# Side-chain replacements in a minibinder against oligoribonuclease

The target is oligoribonuclease.

Target sequence: MLVWIDLEMTGLDPERDVIVEIATLITSDELEIVAEGPDLVIHHPDETLSIMNDYVRNMHETSGLLTEIEQSSLSLEQAGIETLQFIQSHVQEAGSVPLCGNSIGTDRRFLIKAFPEIDNFLHYRCIDVSTIKELARRWNPDVLTNAPKKSGGHRALNDIQESVIELRYYRDHFINSN

Starting binder: RTAEELQRYAEDEAKDNDQYIAALQEALDLIGGDRELWDEAAIIYFRLKAQDDFEELRKAVVEFFEKLIERMQ

Predicted starting complex, target first:
Amino acid sequence: MLVWIDLEMTGLDPERDVIVEIATLITSDELEIVAEGPDLVIHHPDETLSIMNDYVRNMHETSGLLTEIEQSSLSLEQAGIETLQFIQSHVQEAGSVPLCGNSIGTDRRFLIKAFPEIDNFLHYRCIDVSTIKELARRWNPDVLTNAPKKSGGHRALNDIQESVIELRYYRDHFINSN
Amino acid sequence: RTAEELQRYAEDEAKDNDQYIAALQEALDLIGGDRELWDEAAIIYFRLKAQDDFEELRKAVVEFFEKLIERMQ
């Protein structure tokens, strides 16, 4: 089993910025979808959201996420509980599965701070699709020409789904290309 | 890597938005409490994830690293 997580946030500073969306996806080791987890939009007080600069605020407005944040009644704590419960319903043993994503380093900074129970349940190693892309660039750059295009839509569940498709492409065309 | 090495990478070697994201992520620990740099990093990061034009973002990334280097001194 592989656990995929993607976050949306108000900025990049884990000391000041907050998570506003968390989505989770479970795949088999062969990258088949086992379960789509919740796509949770998290409510924050207006003063907490006021730290967003105009660009980030407009980005979330354009994606529809800002409206969903304003309408949500879900707390950060409850989002963490629901996300962990979903993961534990598919993964029995703590520390047995890695965190998976695309350019995951920023997301893990926020997970450690906001959701330490989730971070502690996952293995400390990760699978980062951008690492595989970096190897493909160096060892077989022609593979990158045909890689699936990403929408760039800034919505967490869609971004995870695109990341799984991208890794499956690299498995089939870069890693398993006999 | 140092901020200067990351700037050189961003200016001379990086070829797509994901490589800029990686360089930016390495630089985040160097920003400290500088809110202006955090705001610029966030804008650049989200533009890179949106697949905005690589050449247009190149100037923004290089300028971010120039400011970072200056403020670390």

All structures and binding effects here are model predictions, and experiments might show otherwise.

## Trial 1

Y45F+F46S changes binder Tyr45, which lies against target Leu12 and Thr106, and Phe46, which rests on target Val56, Met59 and His154. Predicted affinity for the target worsens sharply, so the starting design remains the reference. The variant cannot be placed reliably, possibly because serine leaves a largely nonpolar patch uncovered, though Tyr45's hydroxyl may also matter.

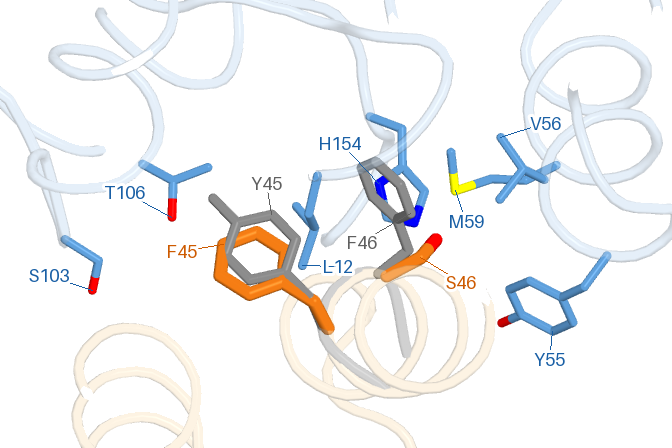
Y45F+F46S laid onto the reference pose near target Leu12, Val56, Met59 and Thr106, with old side chains gray, new ones orange and target residues blue. The close-ups each come from a single predicted structure, whose polar contacts are dashed; the discussion ignores those that don't recur across predictions.

## Trial 2

Q25E+I43T replaces Gln25 in helix 2, hydrogen-bonded to target Thr106 and the Ser103 backbone, and Ile43 in helix 3, touching target Asn53 and Tyr55. The predicted effect on binding is roughly neutral, and the reference stays. Glu25 keeps only the Thr106 bond, while Thr43 and binder Asp39 gain bonds to target Asn53, so gains may offset losses.

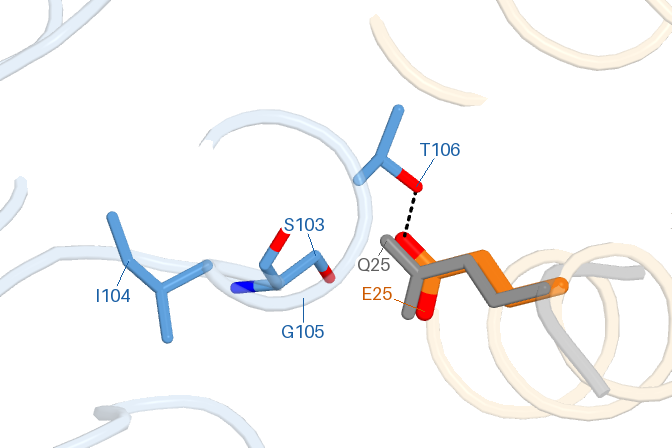
Q25E beside target Ser103 and Thr106.

## Trial 3

D18Y+F46L alters Phe46 again, along with Asp18, which forms salt bridges with target Lys133 and Lys150. The pair greatly weakens predicted binding. Tyr18 hydrogen-bonds to target Lys150 but offers no charge, and binder Asp16 loses its Lys133 bridge. Leu46 touches target Tyr55, Val56 and Met59 but misses His154. Either site could be responsible.

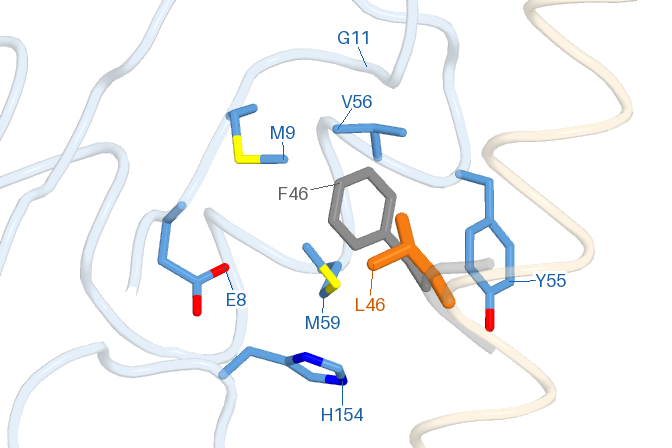
F46L among target Tyr55, Val56, Met59 and His154.

## Trial 4

Y45W+F46G enlarges the ring over target Leu12 and Thr106 and deletes the one against Val56, Met59 and His154. Modelled affinity falls steeply. Trp45 additionally reaches target Ser103, but Gly46 hardly meets the surface, and salt bridges to target Lys133 and Lys150 disappear. Extra bulk next door apparently cannot substitute for Phe46.

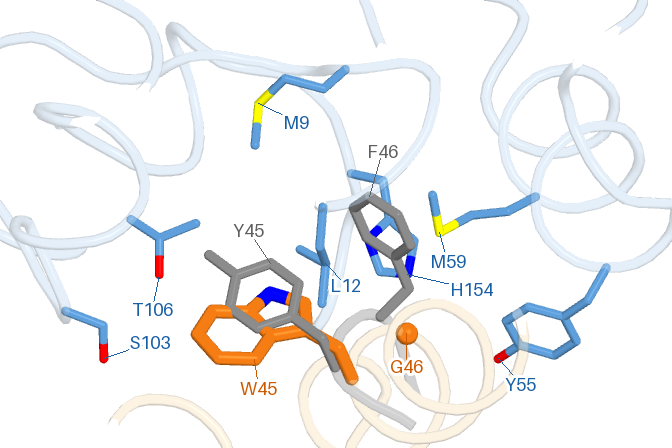
Y45W+F46G near target Leu12, Met59, Ser103, Thr106 and His154.

## Trial 5

G33R+A42M+A50K changes loop residue Gly33, which has no stable contact, Ala42, which sits against target Gly11, and Ala50, which grazes target Gly152 and His154. The computed effect on binding is strongly negative. No dependable pose emerges. Methionine may not fit where alanine approaches the target backbone, but the other replacements cannot be excluded.

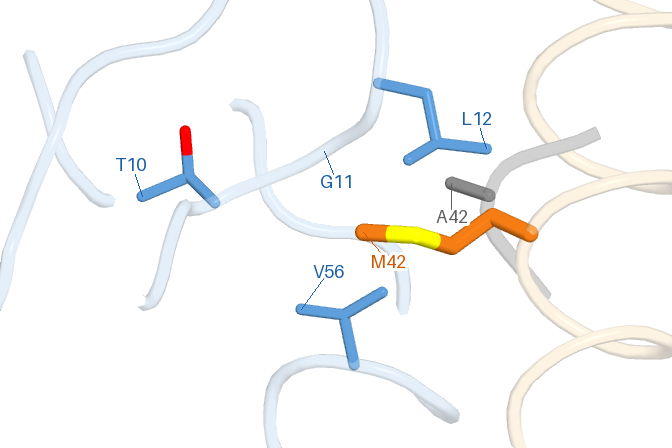
A42M beside target Gly11 and Leu12.

## Trial 6

D16E+D29E+R47E affects Asp16, paired with target Lys133 and Arg137, Asp29, paired with target Arg109, and Arg47, lying on target Tyr55. The combination markedly weakens predicted binding. The lengthened acids keep their salt bridges, and Glu47 adds hydrogen bonding to target Tyr55, so the contacts do not explain the loss.

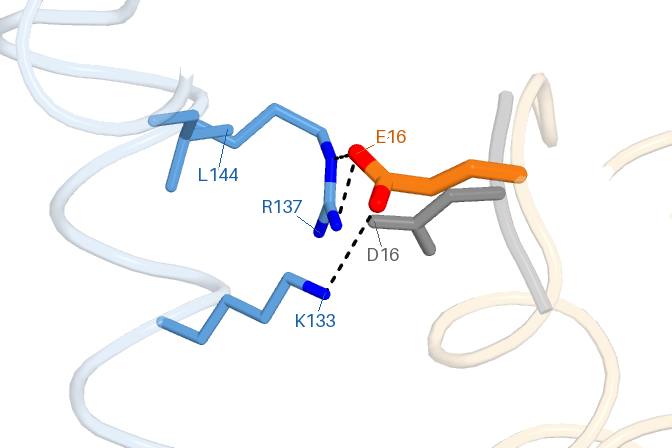
D16E with target Lys133 and Arg137.

## Trial 7

R47L+K49R replaces Arg47, on target Tyr55, and Lys49, only loosely near target Asp6, Asn102, Gly152 and His154. Predicted affinity worsens. Leu47 still touches target Tyr55, and Arg49 gains salt bridges with target Asp6 and Asp159. The cost of stripping water from those charges might cancel the gain, or arginine may simply suit the tyrosine ring better than leucine does.

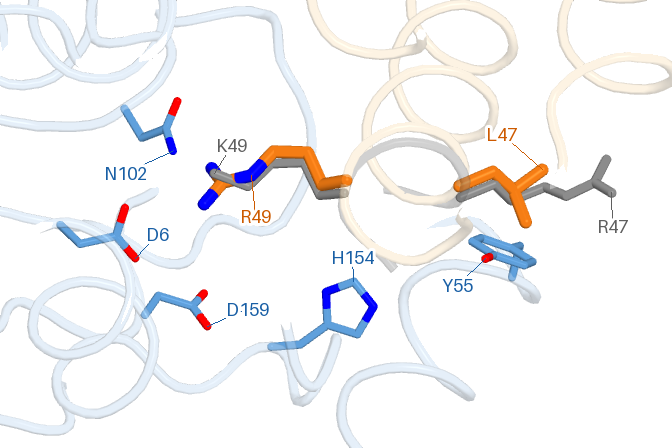
R47L+K49R with target Asp6, Tyr55 and Asp159.

## Trial 8

K15E+D29E reverses the charge of loop residue Lys15, which skims target Arg137, and lengthens Asp29, the partner of target Arg109. The modelled effect on binding is about neutral, and neither is kept. Glu15 remains peripheral and Glu29 preserves the bridge. Position 29 seems to accept either acid, which points to D16E or R47E in trial 6.

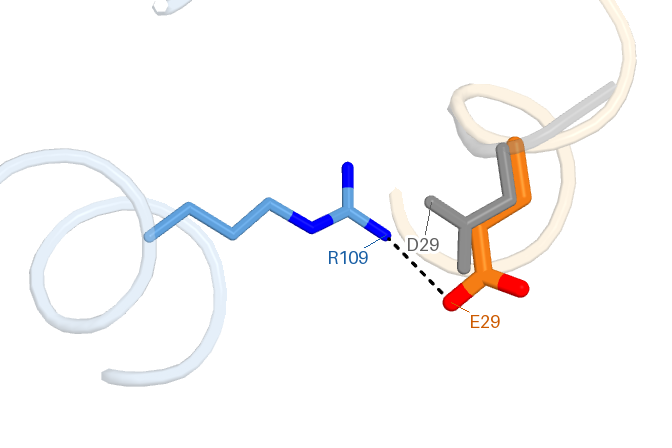
D29E facing target Arg109.

## Trial 9

D18I+R47E+D52N changes Asp18, bridging target Lys133 and Lys150, and Arg47 and Asp52, which respectively touch and brush target Tyr55. Together they weaken predicted binding substantially. Ile18 contacts target Lys133 and Glu134, but its position's salt bridges are gone, as is the one from binder Asp16 to Lys133. Glu47 hydrogen-bonds to target Tyr55, and Asn52 has no lasting contact. Lost charge pairing is plausible, though R47E also features in trial 6.

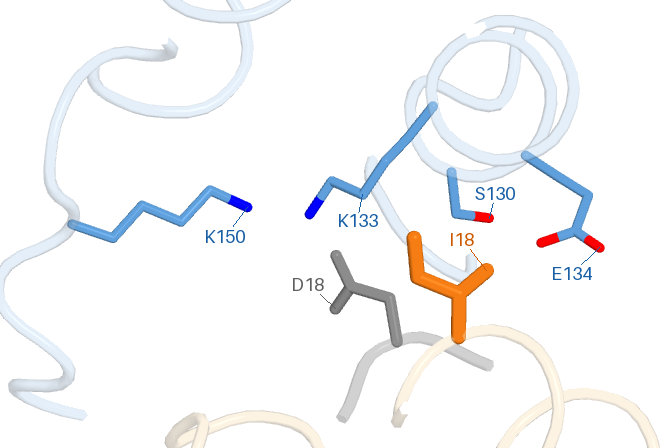
D18I near target Lys133, Glu134 and Lys150.

## Trial 10

Q25M+F46G removes Gln25's hydrogen bonding to target Ser103 and Thr106 and Phe46's ring from target Val56, Met59 and His154. Computed affinity drops sharply. Both new residues make only glancing contact. Every variant lacking Phe46 so far suffers a large predicted loss, suggesting that the ring anchors helix 3, although it is never changed alone.

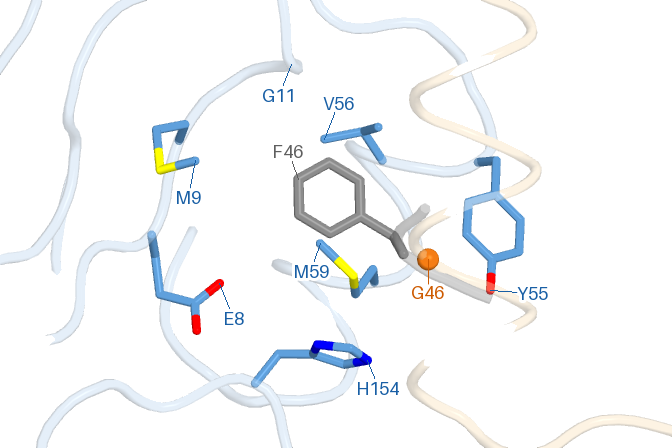
F46G opposite target Val56, Met59 and His154.

## Trial 11

L28V+A42L shortens Leu28, which leans on target Arg109, and enlarges Ala42, next to target Gly11. The predicted effect on binding is strongly negative. As with Met42, the model finds no trustworthy arrangement, consistent with there being room for only a small side chain at position 42.

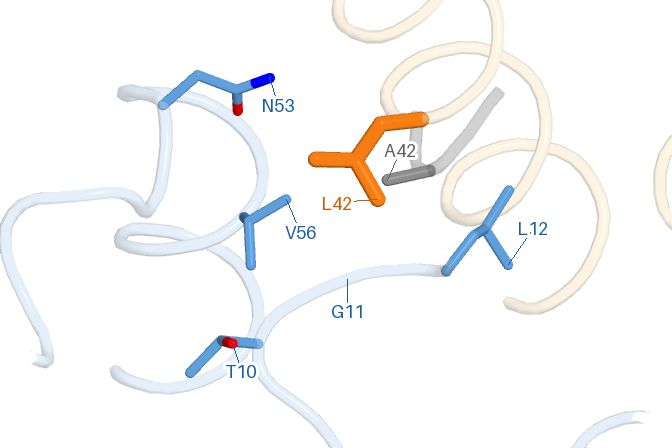
A42L near target Gly11, Leu12 and Val56.

## Trial 12

A3P+Q25E+I43T combines a change at Ala3, which has no stable target contact, with the earlier replacements of Gln25, by target Ser103 and Thr106, and Ile43, by target Asn53 and Tyr55. The set strengthens predicted binding and becomes the reference. Glu25 bonds to both side chain and backbone of target Thr106, while Thr43 and Asp39 engage target Asn53. Only A3P distinguishes this from trial 2, yet Pro3 makes no contact. It may act indirectly by steadying the start of helix 1.

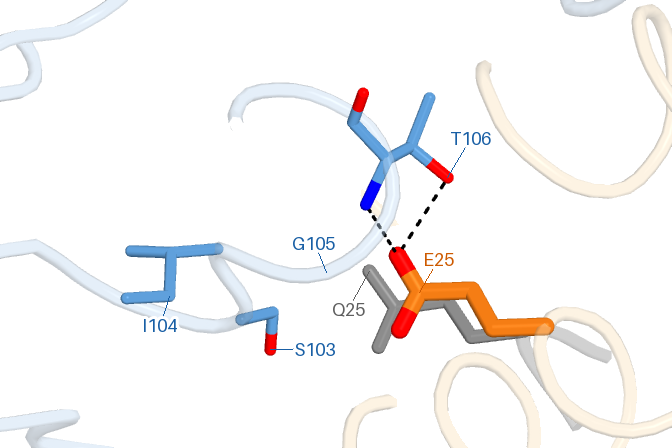
Q25E next to target Gly105 and Thr106.

## Trial 13

K15E+A50G changes Lys15, at the fringe of target Arg137, and Ala50, in light contact with target Gly152 and His154. Predicted affinity improves, and both replacements join the reference. Their own contacts remain faint, but binder Phe46 now reaches target Gly11 and binder Gln51 meets target Lys150. Glycine may let helix 3 settle closer, and glutamate may suit the nearby arginine, but neither is tested alone.

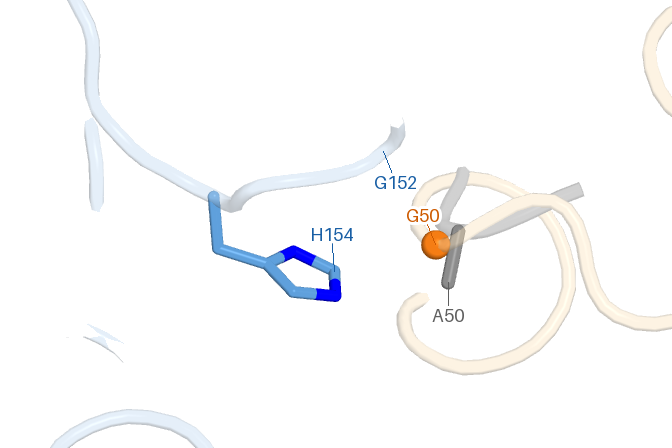
A50G beside target Gly152 and His154.

## Trial 14

Y9K+D18W+K49L replaces Tyr9, just within reach of target Glu134, Asp18, bridging target Lys133 and Lys150, and Lys49, now hydrogen-bonded to the target Asn102 backbone. The modelled effect on binding is strongly negative. Lys9 lies near the like-charged target Arg138, Trp18 touches target Asn102 and Lys133 without salt bridges, and Leu49 loses the hydrogen bond. Binder Asp16 again parts from target Lys133, as with every uncharged residue tried at position 18, suggesting that the two acids work together.

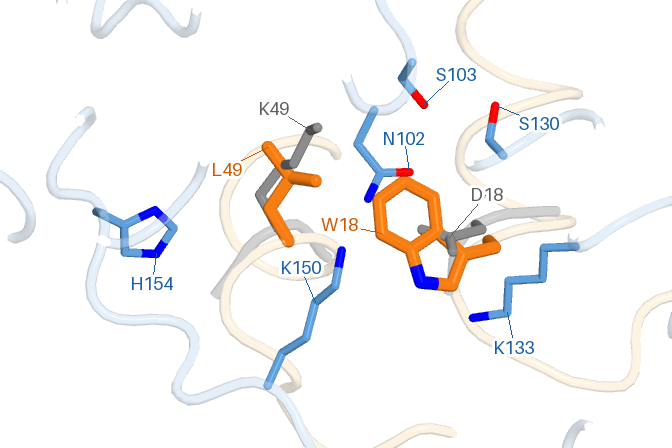
D18W+K49L near target Asn102, Lys133, Lys150 and His154.

## Trial 15

Y9I+D16R+Q51I changes Tyr9, marginally near target Glu134, Asp16, paired with target Lys133 and Arg137, and Gln51, against target Lys150. The combination severely weakens predicted binding. The pose is too uncertain to assign contacts, but repulsion between Arg16 of the binder and the two basic target residues is a reasonable explanation.

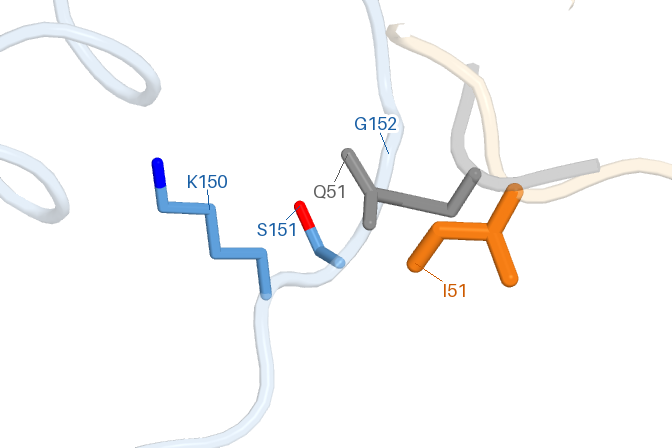
Q51I near target Lys150, Ser151 and Gly152.

## Trial 16

W38K+D39N+T43I alters Trp38, covering target Leu12 and Asp13, and Asp39 and Thr43, both hydrogen-bonded to target Asn53. Computed affinity worsens greatly. Lys38 forms a salt bridge with target Asp13 but leaves Leu12, and both Asn53 bonds vanish. Because the starting design accommodates Ile43, the lost tryptophan or D39N is the likelier cause.

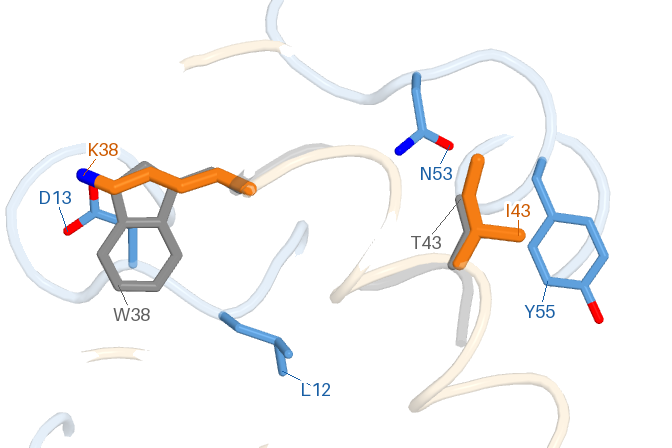
W38K+T43I with target Leu12, Asp13, Asn53 and Tyr55.

## Trial 17

L30F+L48A replaces leucines in helices 2 and 3, neither in stable contact with the target. The predicted effect on binding is essentially neutral, and the reference stands. The new residues also stay off the interface. Elsewhere, binder Glu15 gains a salt bridge with target Arg137 and Phe46 shifts from target Gly11 to Met9, without evident net benefit.

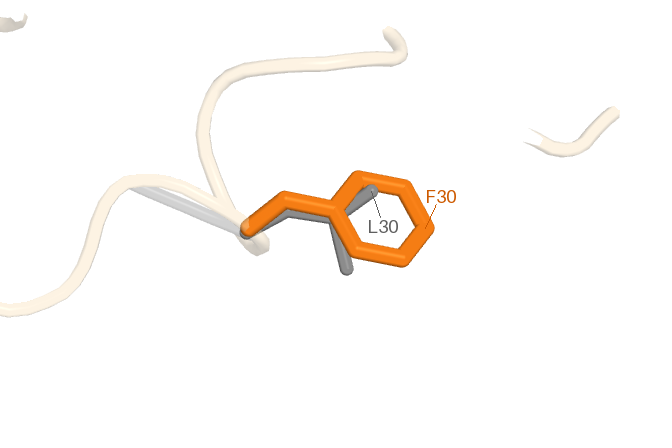
L30F, with no target residue close enough to draw.

## Final design and target preferences

The best design comes from trial 13 and carries A3P+K15E+Q25E+I43T+A50G. It has a confidently modelled interface and far better predicted binding than the start.

Final binder: RTPEELQRYAEDEAEDNDQYIAALEEALDLIGGDRELWDEAATIYFRLKGQDDFEELRKAVVEFFEKLIERMQ

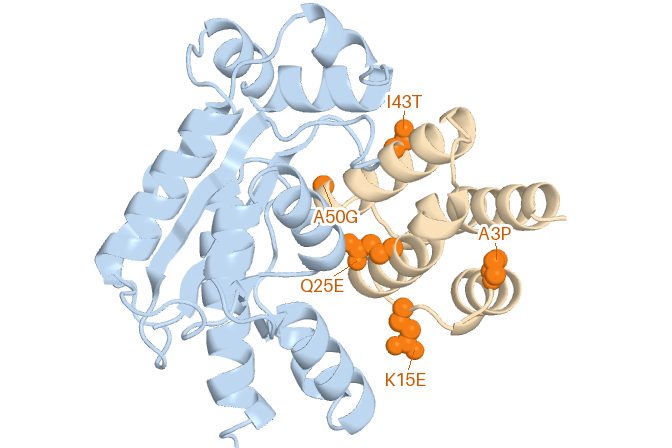
The final complex, with the target pale blue, the binder pale orange and side chains that differ from the start as orange spheres.

Although replacements are always tested in groups, the predictions favor an aromatic face on binder helix 3: Phe46 against target Gly11, Leu12, Val56 and Met59, with Trp38 and Tyr45 covering Leu12. Position 42 appears to need a small side chain, and glycine suits position 50.

Around this core, they favor binder aspartates at 16 and 18 for target Lys133, Arg137 and Lys150, and either acid at 29 for target Arg109. The best design also uses Glu25 to hydrogen-bond with target Thr106, Asp39 and Thr43 with Asn53, and Lys49 with Asn102, while Arg47 lies on target Tyr55.

The predictions argue against shrinking Phe46, enlarging Ala42, removing the negative charge at 16 or 18, and giving up Trp38 or Arg47 for a new polar contact. An added salt bridge alone is no assurance of better predicted binding.